Scientist: The target is a DUF3892 domain-containing protein from Chloroflexota.

Target sequence: MAKKFDGVIEAVRYKNGQITIVRAFERRGATFSDRVLLDRKEFLERLKKGQRYVIGKRTELLASTFEVQEKSVQVLEQNGGEIISTRPDADHDELEQAPVF

Starting minibinder sequence: SRYTVEVERDEDYVDIVIRYKHNGVEYEVHVNIPKDAPIPGLRVRGSRGSFWIVREEEADEYRDYLESMGYRPIELPDSRFVVFVREN

Backbone model:
Amino acid sequence: MAKKFDGVIEAVRYKNGQITIVRAFERRGATFSDRVLLDRKEFLERLKKGQRYVIGKRTELLASTFEVQEKSVQVLEQNGGEIISTRPDADHDELEQAPVF
Amino acid sequence: SRYTVEVERDEDYVDIVIRYKHNGVEYEVHVNIPKDAPIPGLRVRGSRGSFWIVREEEADEYRDYLESMGYRPIELPDSRFVVFVREN
């Protein structure tokens, strides 16, 4: 059974090795939003509320159609800080396979 | 065989999920169809191939056309839809 996702990250921006902005589509009931920009604080708030974000892209306009990777974005706590990554063993911010903008 | 298809129903929509690997990465194509939408056929592009999603009652009308274009059907656990695939 496929896990639902609440958001699709199509691109990511880093500064000094940290994610500062993600560009995403977010679930709005039975549909998804158009592109939104989330800064690091906003993105962490969604993730900490248990929302599931995956890396991918919108492939068709007629339906909410996305090609995504199976794994999801996680928040890892390390050295008194927070790391945002798709890798469960990450020691730094990294969204694997996400284009940088 | 290289593709698996799952149909998941929700309160307001149907989610058709096509899974495959491409270049070592596991992908899922999610097609979210509003429950009462009259979608006679929907082509979806993915990184490894193209897919047509057709309602079962219309599949016979599409079959010859799609197969002539190189598509082949994928087995589904749910009989309300037929998914055809053509690799890139």
């Amino acid at each position: 059974m496929a896990k639902k996702f609440d958001g699709v990250i199509e691109a990511v921006r880093y500064k000094n090795g940290q994610i500062t902005i993600v560009r995403a589509f977010e679930r709005r009931g039975a549909t998804f939003s158009d592109r939104v920009l989330l800064d690091r604080k906003e993105f962490l708030e969604r993730l900490k509320k248990g929302q599931r974000y995956v890396i991918g892209k919108r492939t068709e306009l007629l339906a909410s159609t996305f090609e995504v990777q199976e794994k999801s974005v996680q928040v890892l706590e390390q050295n008194g800080g927070e790391i945002i990554s798709t890798r469960p063993d990450a020691d730094h911010d990294e969204l694997e396979q996400a284009p940088v903008f | 065989s290289r593709y698996t298809v799952e149909v998941e129903r929700d309160e307001d929509y149907v989610d058709i999920v096509i899974r495959y690997k491409h270049n070592g990465v596991e992908y899922e194509v999610h097609v979210n169809i509003p429950k009462d939408a009259p979608i006679p056929g929907l082509r979806v592009r993915g990184s490894r191939g193209s897919f047509w999603i057709v309602r079962e009652e219309e599949a016979d009308e599409y079959r010859d056309y799609l197969e002539s274009m190189g598509y082949r059907p994928i087995e589904l656990p749910d009989s309300r839809f037929v998914v055809f695939v053509r690799e890139n």

Colleague: All structures and binding changes discussed here are computed predictions, not measurements.

Scientist: What does E28S do in the binder's third strand?

Colleague: It is predicted to be neutral. Binder Glu28 pairs its backbone with target Val68 but puts a negative charge near target Glu70. Serine keeps the pairing and hydrogen bonds to Glu70. Contacts with the target's N-terminus are lost, perhaps offsetting that gain, and the starting design stays.

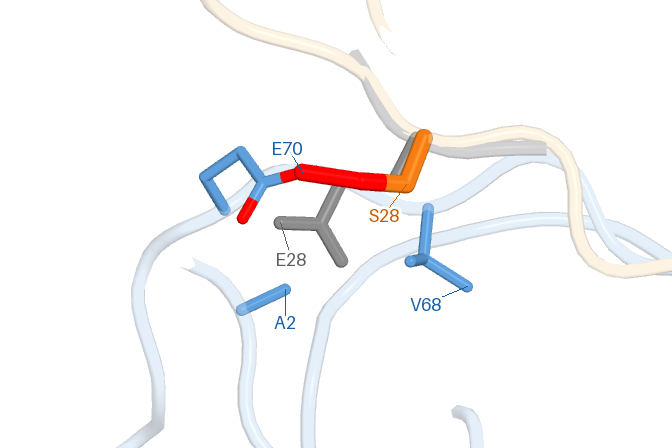
E28S near target Val68 and Glu70, with the old side chain gray, the new one orange and target residues blue. Here and below, any dashes link polar atoms that lie close in one sampled model; the text follows the consensus of the predictions, so the two can differ.

Scientist: And Y27E, next door?

Colleague: That is predicted to destabilize the complex, so it is dropped. Binder Tyr27 rests against target Glu67, and glutamate replaces that packing with a like charge, which probably repels. Binder Tyr20 also loses its hydrogen bond to Glu67, and binder Glu26 its backbone pairing with target Glu70.

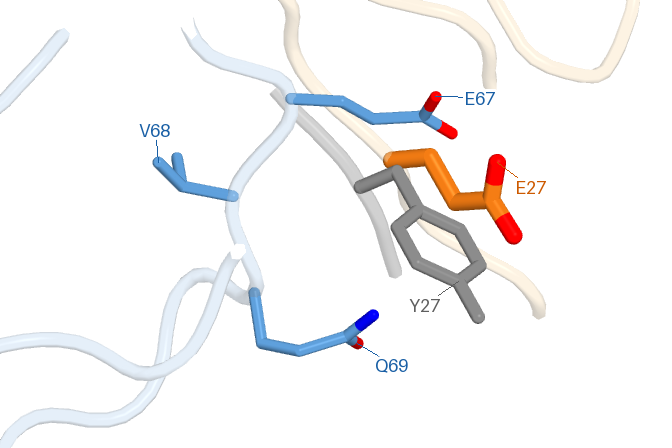
Y27E with target Glu67, Val68 and Gln69.

Scientist: How does H30L+S47R fare?

Colleague: The pair is predicted to be neutral and is not kept. Like binder His30, leucine touches target Phe5 and pairs with the backbone of target Phe66, and it also reaches target Phe32. In the loop, arginine keeps binder Ser47's backbone hydrogen bond to target Glu67 but trades the side-chain bond for packing.

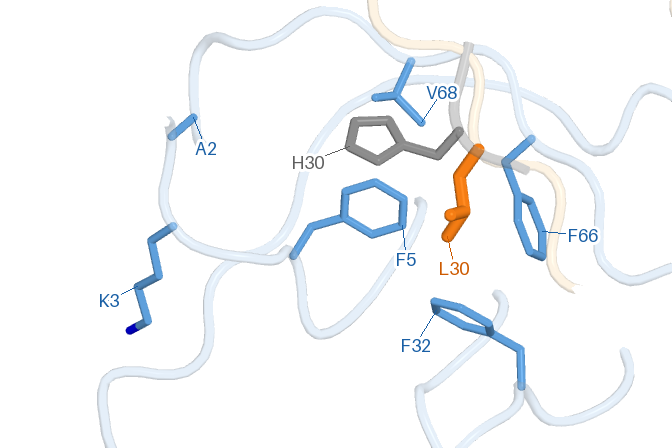
H30L with target Phe5, Phe32 and Phe66.

Scientist: What about V17A+R45I?

Colleague: They are predicted to be strongly deleterious and are discarded. Binder Val17, in the second strand, lies against target Ala2, while binder Arg45, in the fourth, forms a salt bridge and a backbone hydrogen bond with target Glu60. The mutant cannot be placed reliably on the target, so its contacts are unknown. Lost bulk or lost charge could be responsible.

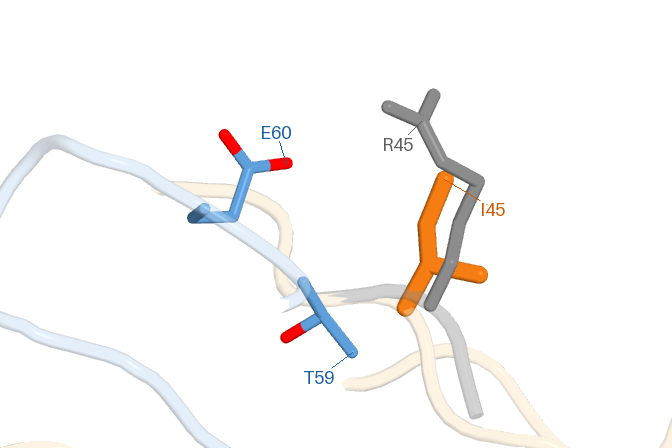
R45I with target Thr59 and Glu60.

Scientist: What happens with E26N+I39K?

Colleague: This is predicted to stabilize the complex, and it becomes the best design so far. Binder Glu26 pairs with the backbone of target Glu70, bringing two acids together. Asparagine keeps the pairing and adds a side-chain hydrogen bond and packing. Binder loop position 39 has no lasting target contact either way. Relieved repulsion is a plausible cause, though the two mutations are not separated.

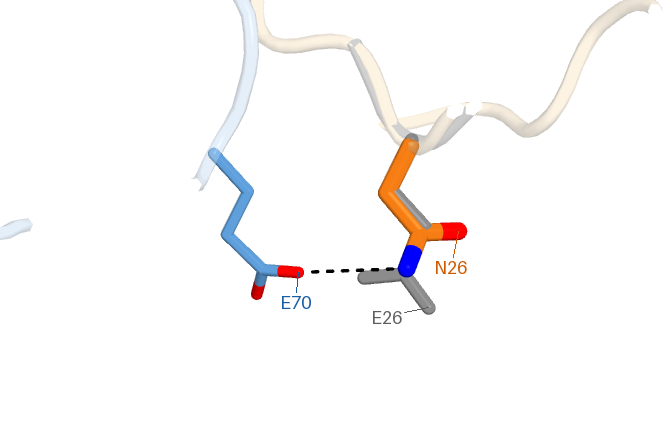
E26N beside target Glu70.

Scientist: On that background, what does E28P+R48F do?

Colleague: It is predicted to destabilize the complex severely and is set aside. Proline at binder position 28 keeps a backbone bond with target Val68 and touches Val68 and Glu70, but binder Asn26 loses its pairing and binder Tyr20 its bond to target Glu67. Phenylalanine gives up binder Arg48's faint contact with Glu67. Proline lacks a backbone NH and may distort the strand, but either mutation could contribute.

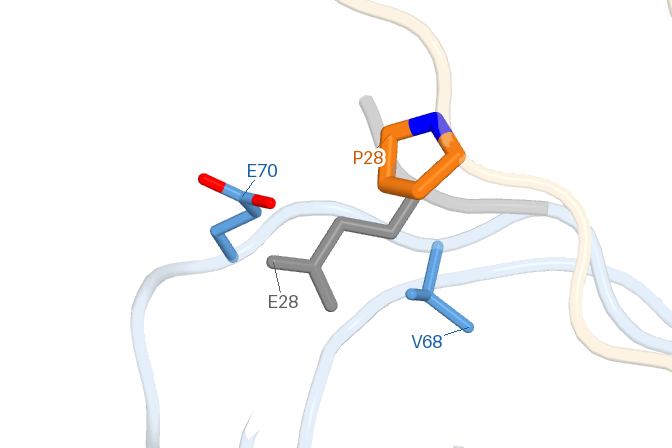
E28P with target Val68 and Glu70.

Scientist: And V29L, in the third strand?

Colleague: It is predicted to be beneficial, giving a new best design so far. Both valine and leucine sit against target Glu67. Elsewhere, the backbone of binder Arg45 gains hydrogen bonds to target Thr59 and Glu60, and binder Glu6 gains one to the backbone of target Met1. The longer side chain may seat the sheet more snugly.

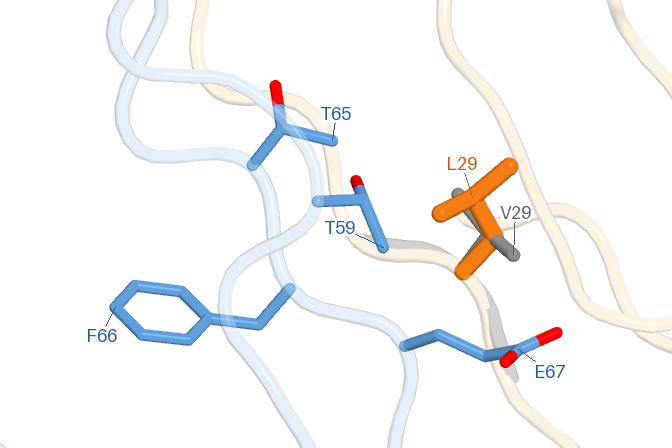
V29L with target Thr65, Phe66 and Glu67.

Scientist: What comes of adding E28N+V31F?

Colleague: The pair is predicted to be highly deleterious and is dropped. Asparagine keeps the binder's backbone pairing with target Val68 and removes the charge near target Glu70. Binder Val31 only grazes target Ala63 and Thr65, whereas phenylalanine presses against Thr65. Binder Glu6 and Arg45 each lose a hydrogen bond. The ring may be too bulky, though its effect is not isolated.

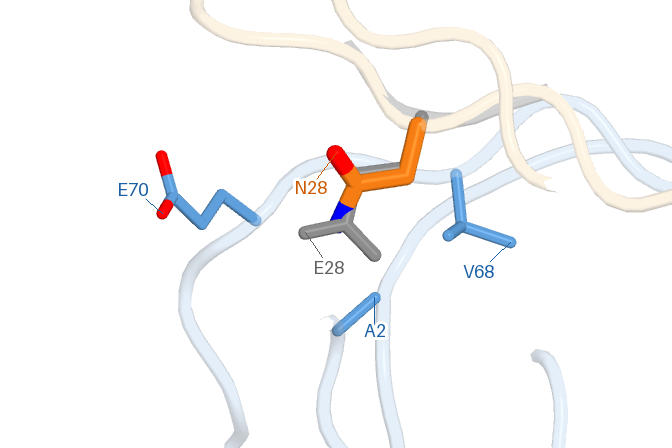
E28N with target Ala2, Val68 and Glu70.

Scientist: How about V25E?

Colleague: It is predicted to destabilize the complex greatly, so valine stays. Binder Val25 nestles against target Gln69 and Gln97 at the start of the third strand. Glutamate only brushes Gln97, and neighboring binder Asn26 loses its backbone pairing with target Glu70. Nonpolar packing here seems to help hold the strand's end in place.

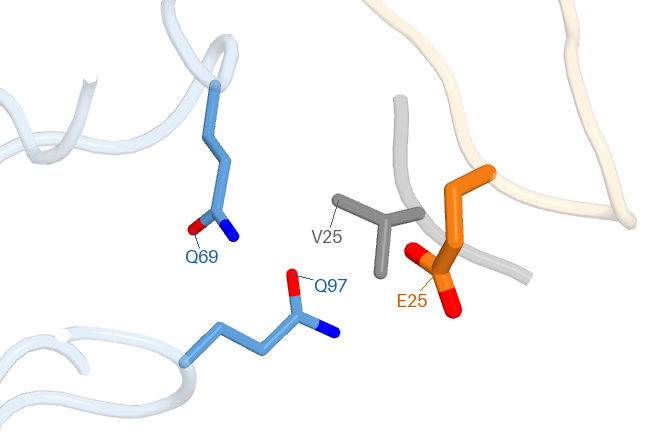
V25E with target Gln69 and Gln97.

Scientist: What does Y20F do in the second strand?

Colleague: It is predicted to be strongly deleterious and is not kept. Binder Tyr20 hydrogen bonds to target Glu67. Phenylalanine still touches Glu67 but lacks the hydroxyl, and binder Tyr27 shifts from Glu67 to target Gln69. That suggests a carboxylate covered by the binder needs a hydrogen-bond donor.

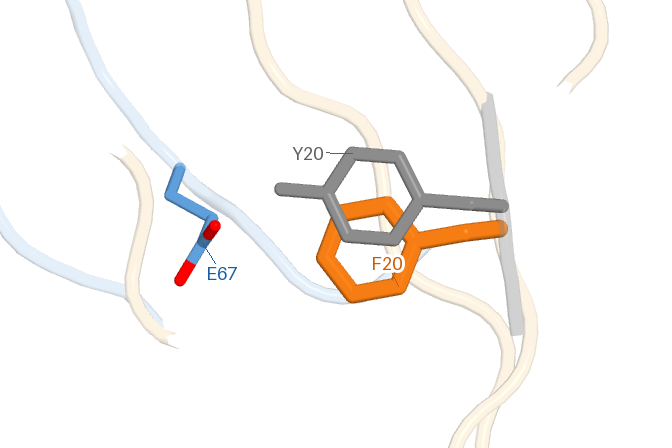
Y20F beside target Glu67.

Scientist: And Y27H?

Colleague: The mutation is predicted to be deleterious, so tyrosine stays. Histidine lies against target Glu67 as binder Tyr27 does, while binder Asn26 loses its packing with target Glu70. The smaller ring may cover this surface less well, but the contacts do not clearly explain the result.

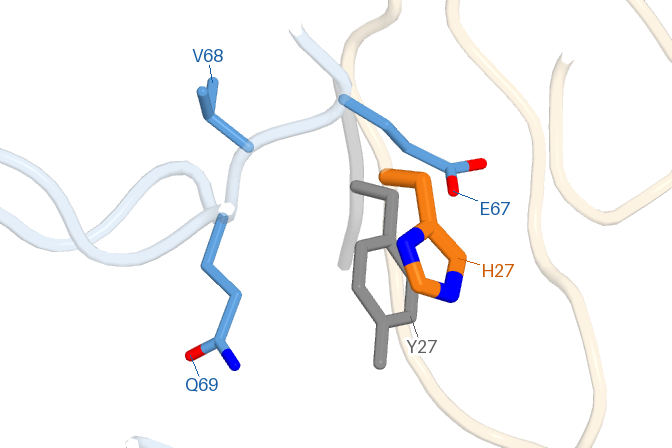
Y27H with target Glu67, Val68 and Gln69.

Scientist: In the first strand, what about E6I+E8R?

Colleague: Together they are predicted to be neutral and are not carried forward. Binder Glu6 hydrogen bonds to the backbone of target Met1 and Ala2, which isoleucine hardly reaches. Binder Glu8 touches Met1, whereas arginine touches Ala2 and bonds to its backbone. One position may compensate for the other.

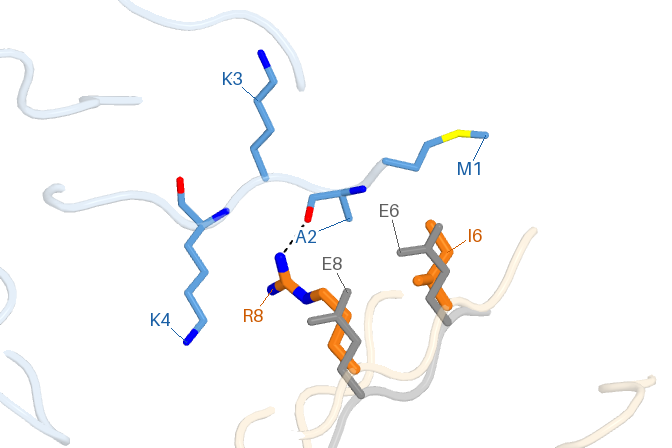
E6I+E8R with target Met1, Ala2, Lys3 and Lys4.

Scientist: How does T4E+V25I do?

Colleague: It is predicted to leave stability about the same, and the best design so far stands. Binder position 4 has no persistent target contact before or after. Isoleucine preserves binder Val25's packing with target Gln69 and Gln97, consistent with a preference for a branched, nonpolar side chain.

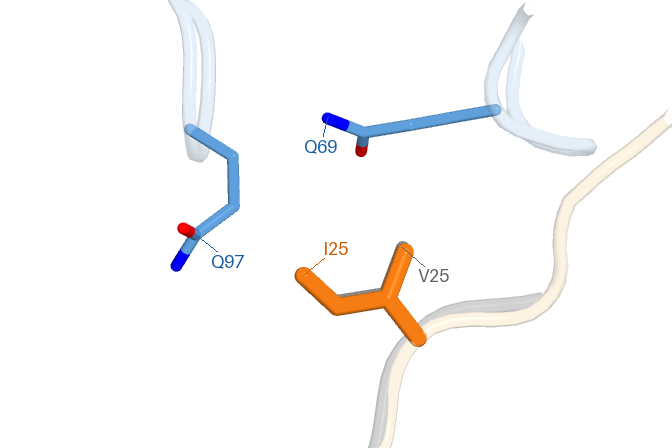
V25I with target Gln69 and Gln97.

Scientist: What about E8H+R45Y?

Colleague: This design is predicted to destabilize the complex and is dropped. Histidine maintains binder Glu8's contact with target Met1. Tyrosine only skims target Thr59 and Glu60, losing the hydrogen bonds made by binder Arg45's backbone. It also removes a positive charge near Glu60, which may matter, though neither mutation is tested alone.

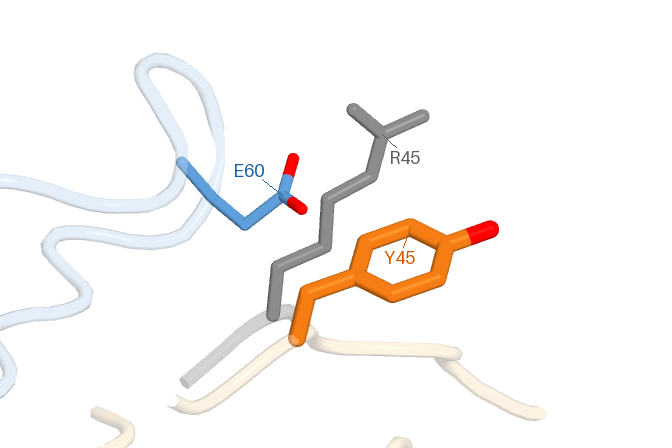
R45Y beside target Glu60.

Scientist: And R43K+G46A, in the fourth strand?

Colleague: The pair is predicted to be beneficial and becomes the best design so far. Binder position 43 remains at the fringe of target Glu60, and position 46 at the fringe of target Glu67. Binder Asn32 gains packing with target Ser64, while binder Arg45 loses its backbone bonds to the target. These contacts do not explain the gain. Replacing glycine might stiffen the strand.

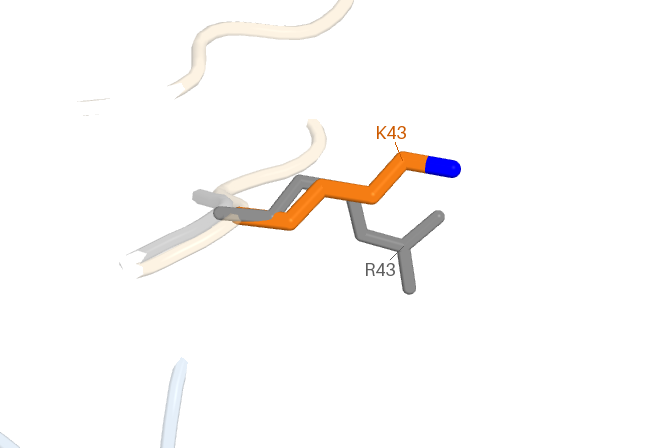
R43K, with no target residue close enough to be drawn.

Scientist: From there, what does V25E+E28S do?

Colleague: It is predicted to be deleterious and is set aside. Glutamate at binder position 25 gains a salt bridge with target Lys71 and a hydrogen bond to target Gln97, but gives up valine's packing with target Gln69 and approaches the acidic target Glu96. Binder Ser28 stays paired with target Val68 and touches target Glu70. Given each mutation's earlier result alone, V25E is the likelier cause.

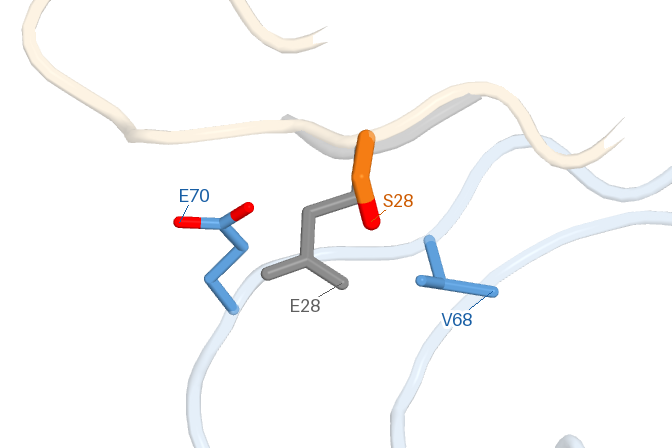
E28S with target Val68 and Glu70.

Scientist: And V25E+Y27K?

Colleague: These are predicted to destabilize the complex and are not kept. Glutamate loses binder Val25's contact with target Gln69 and finds no stable partner. Lysine, like binder Tyr27, lies against target Glu67, but forms no salt bridge despite its opposite charge. Its own effect cannot be separated from that of V25E.

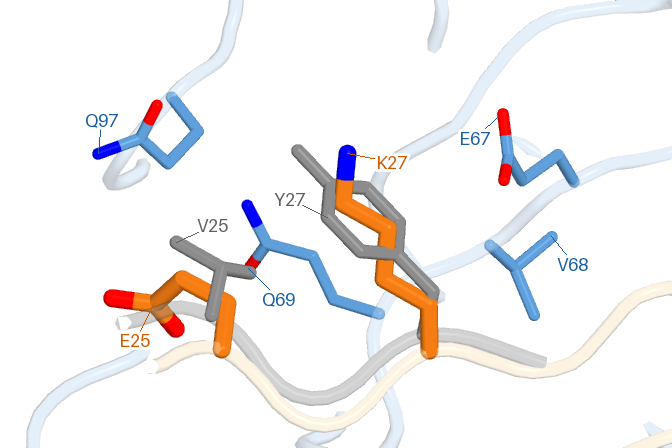
V25E+Y27K with target Glu67, Val68, Gln69 and Gln97.

Scientist: Which design is best overall?

Colleague: The one carrying E26N+V29L+I39K+R43K+G46A. It is predicted to bind far better than the start, and its interface is modelled with confidence.

Final sequence: SRYTVEVERDEDYVDIVIRYKHNGVNYELHVNIPKDAPKPGLKVRASRGSFWIVREEEADEYRDYLESMGYRPIELPDSRFVVFVREN

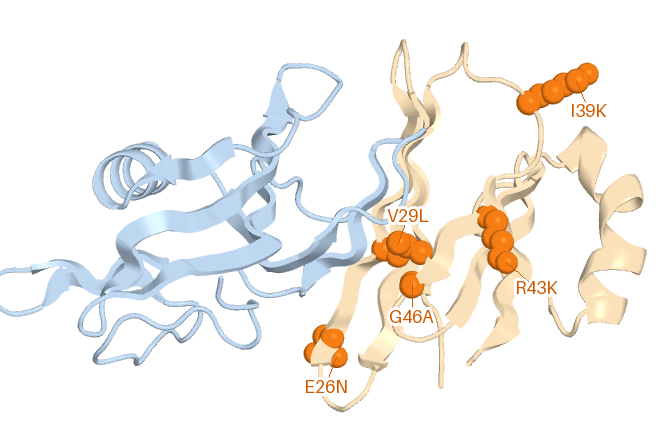
The final complex, with the target pale blue, the binder pale orange and side chains that differ from the start as orange spheres.

Scientist: So what does this target want from a binder?

Colleague: The predictions favor an extended strand in which binder positions 26, 28 and 30 pair with the backbone of target Glu70, Val68 and Phe66. Around target Glu67, they favor binder Tyr20 as a hydrogen-bond donor, with Tyr27 and Leu29 supplying packing. Binder position 25 suits valine or isoleucine against target Gln69, and position 26 appears to suit a neutral amide beside Glu70. The binder's contacts with the target's N-terminus look more adaptable.

The predictions disfavor acids at binder positions 25 and 27, histidine at 27, and losing Tyr20's hydroxyl. On weaker evidence from paired mutations, they also argue against proline at 28, a bulky ring at 31, and replacing Arg45 near target Glu60 with isoleucine or tyrosine.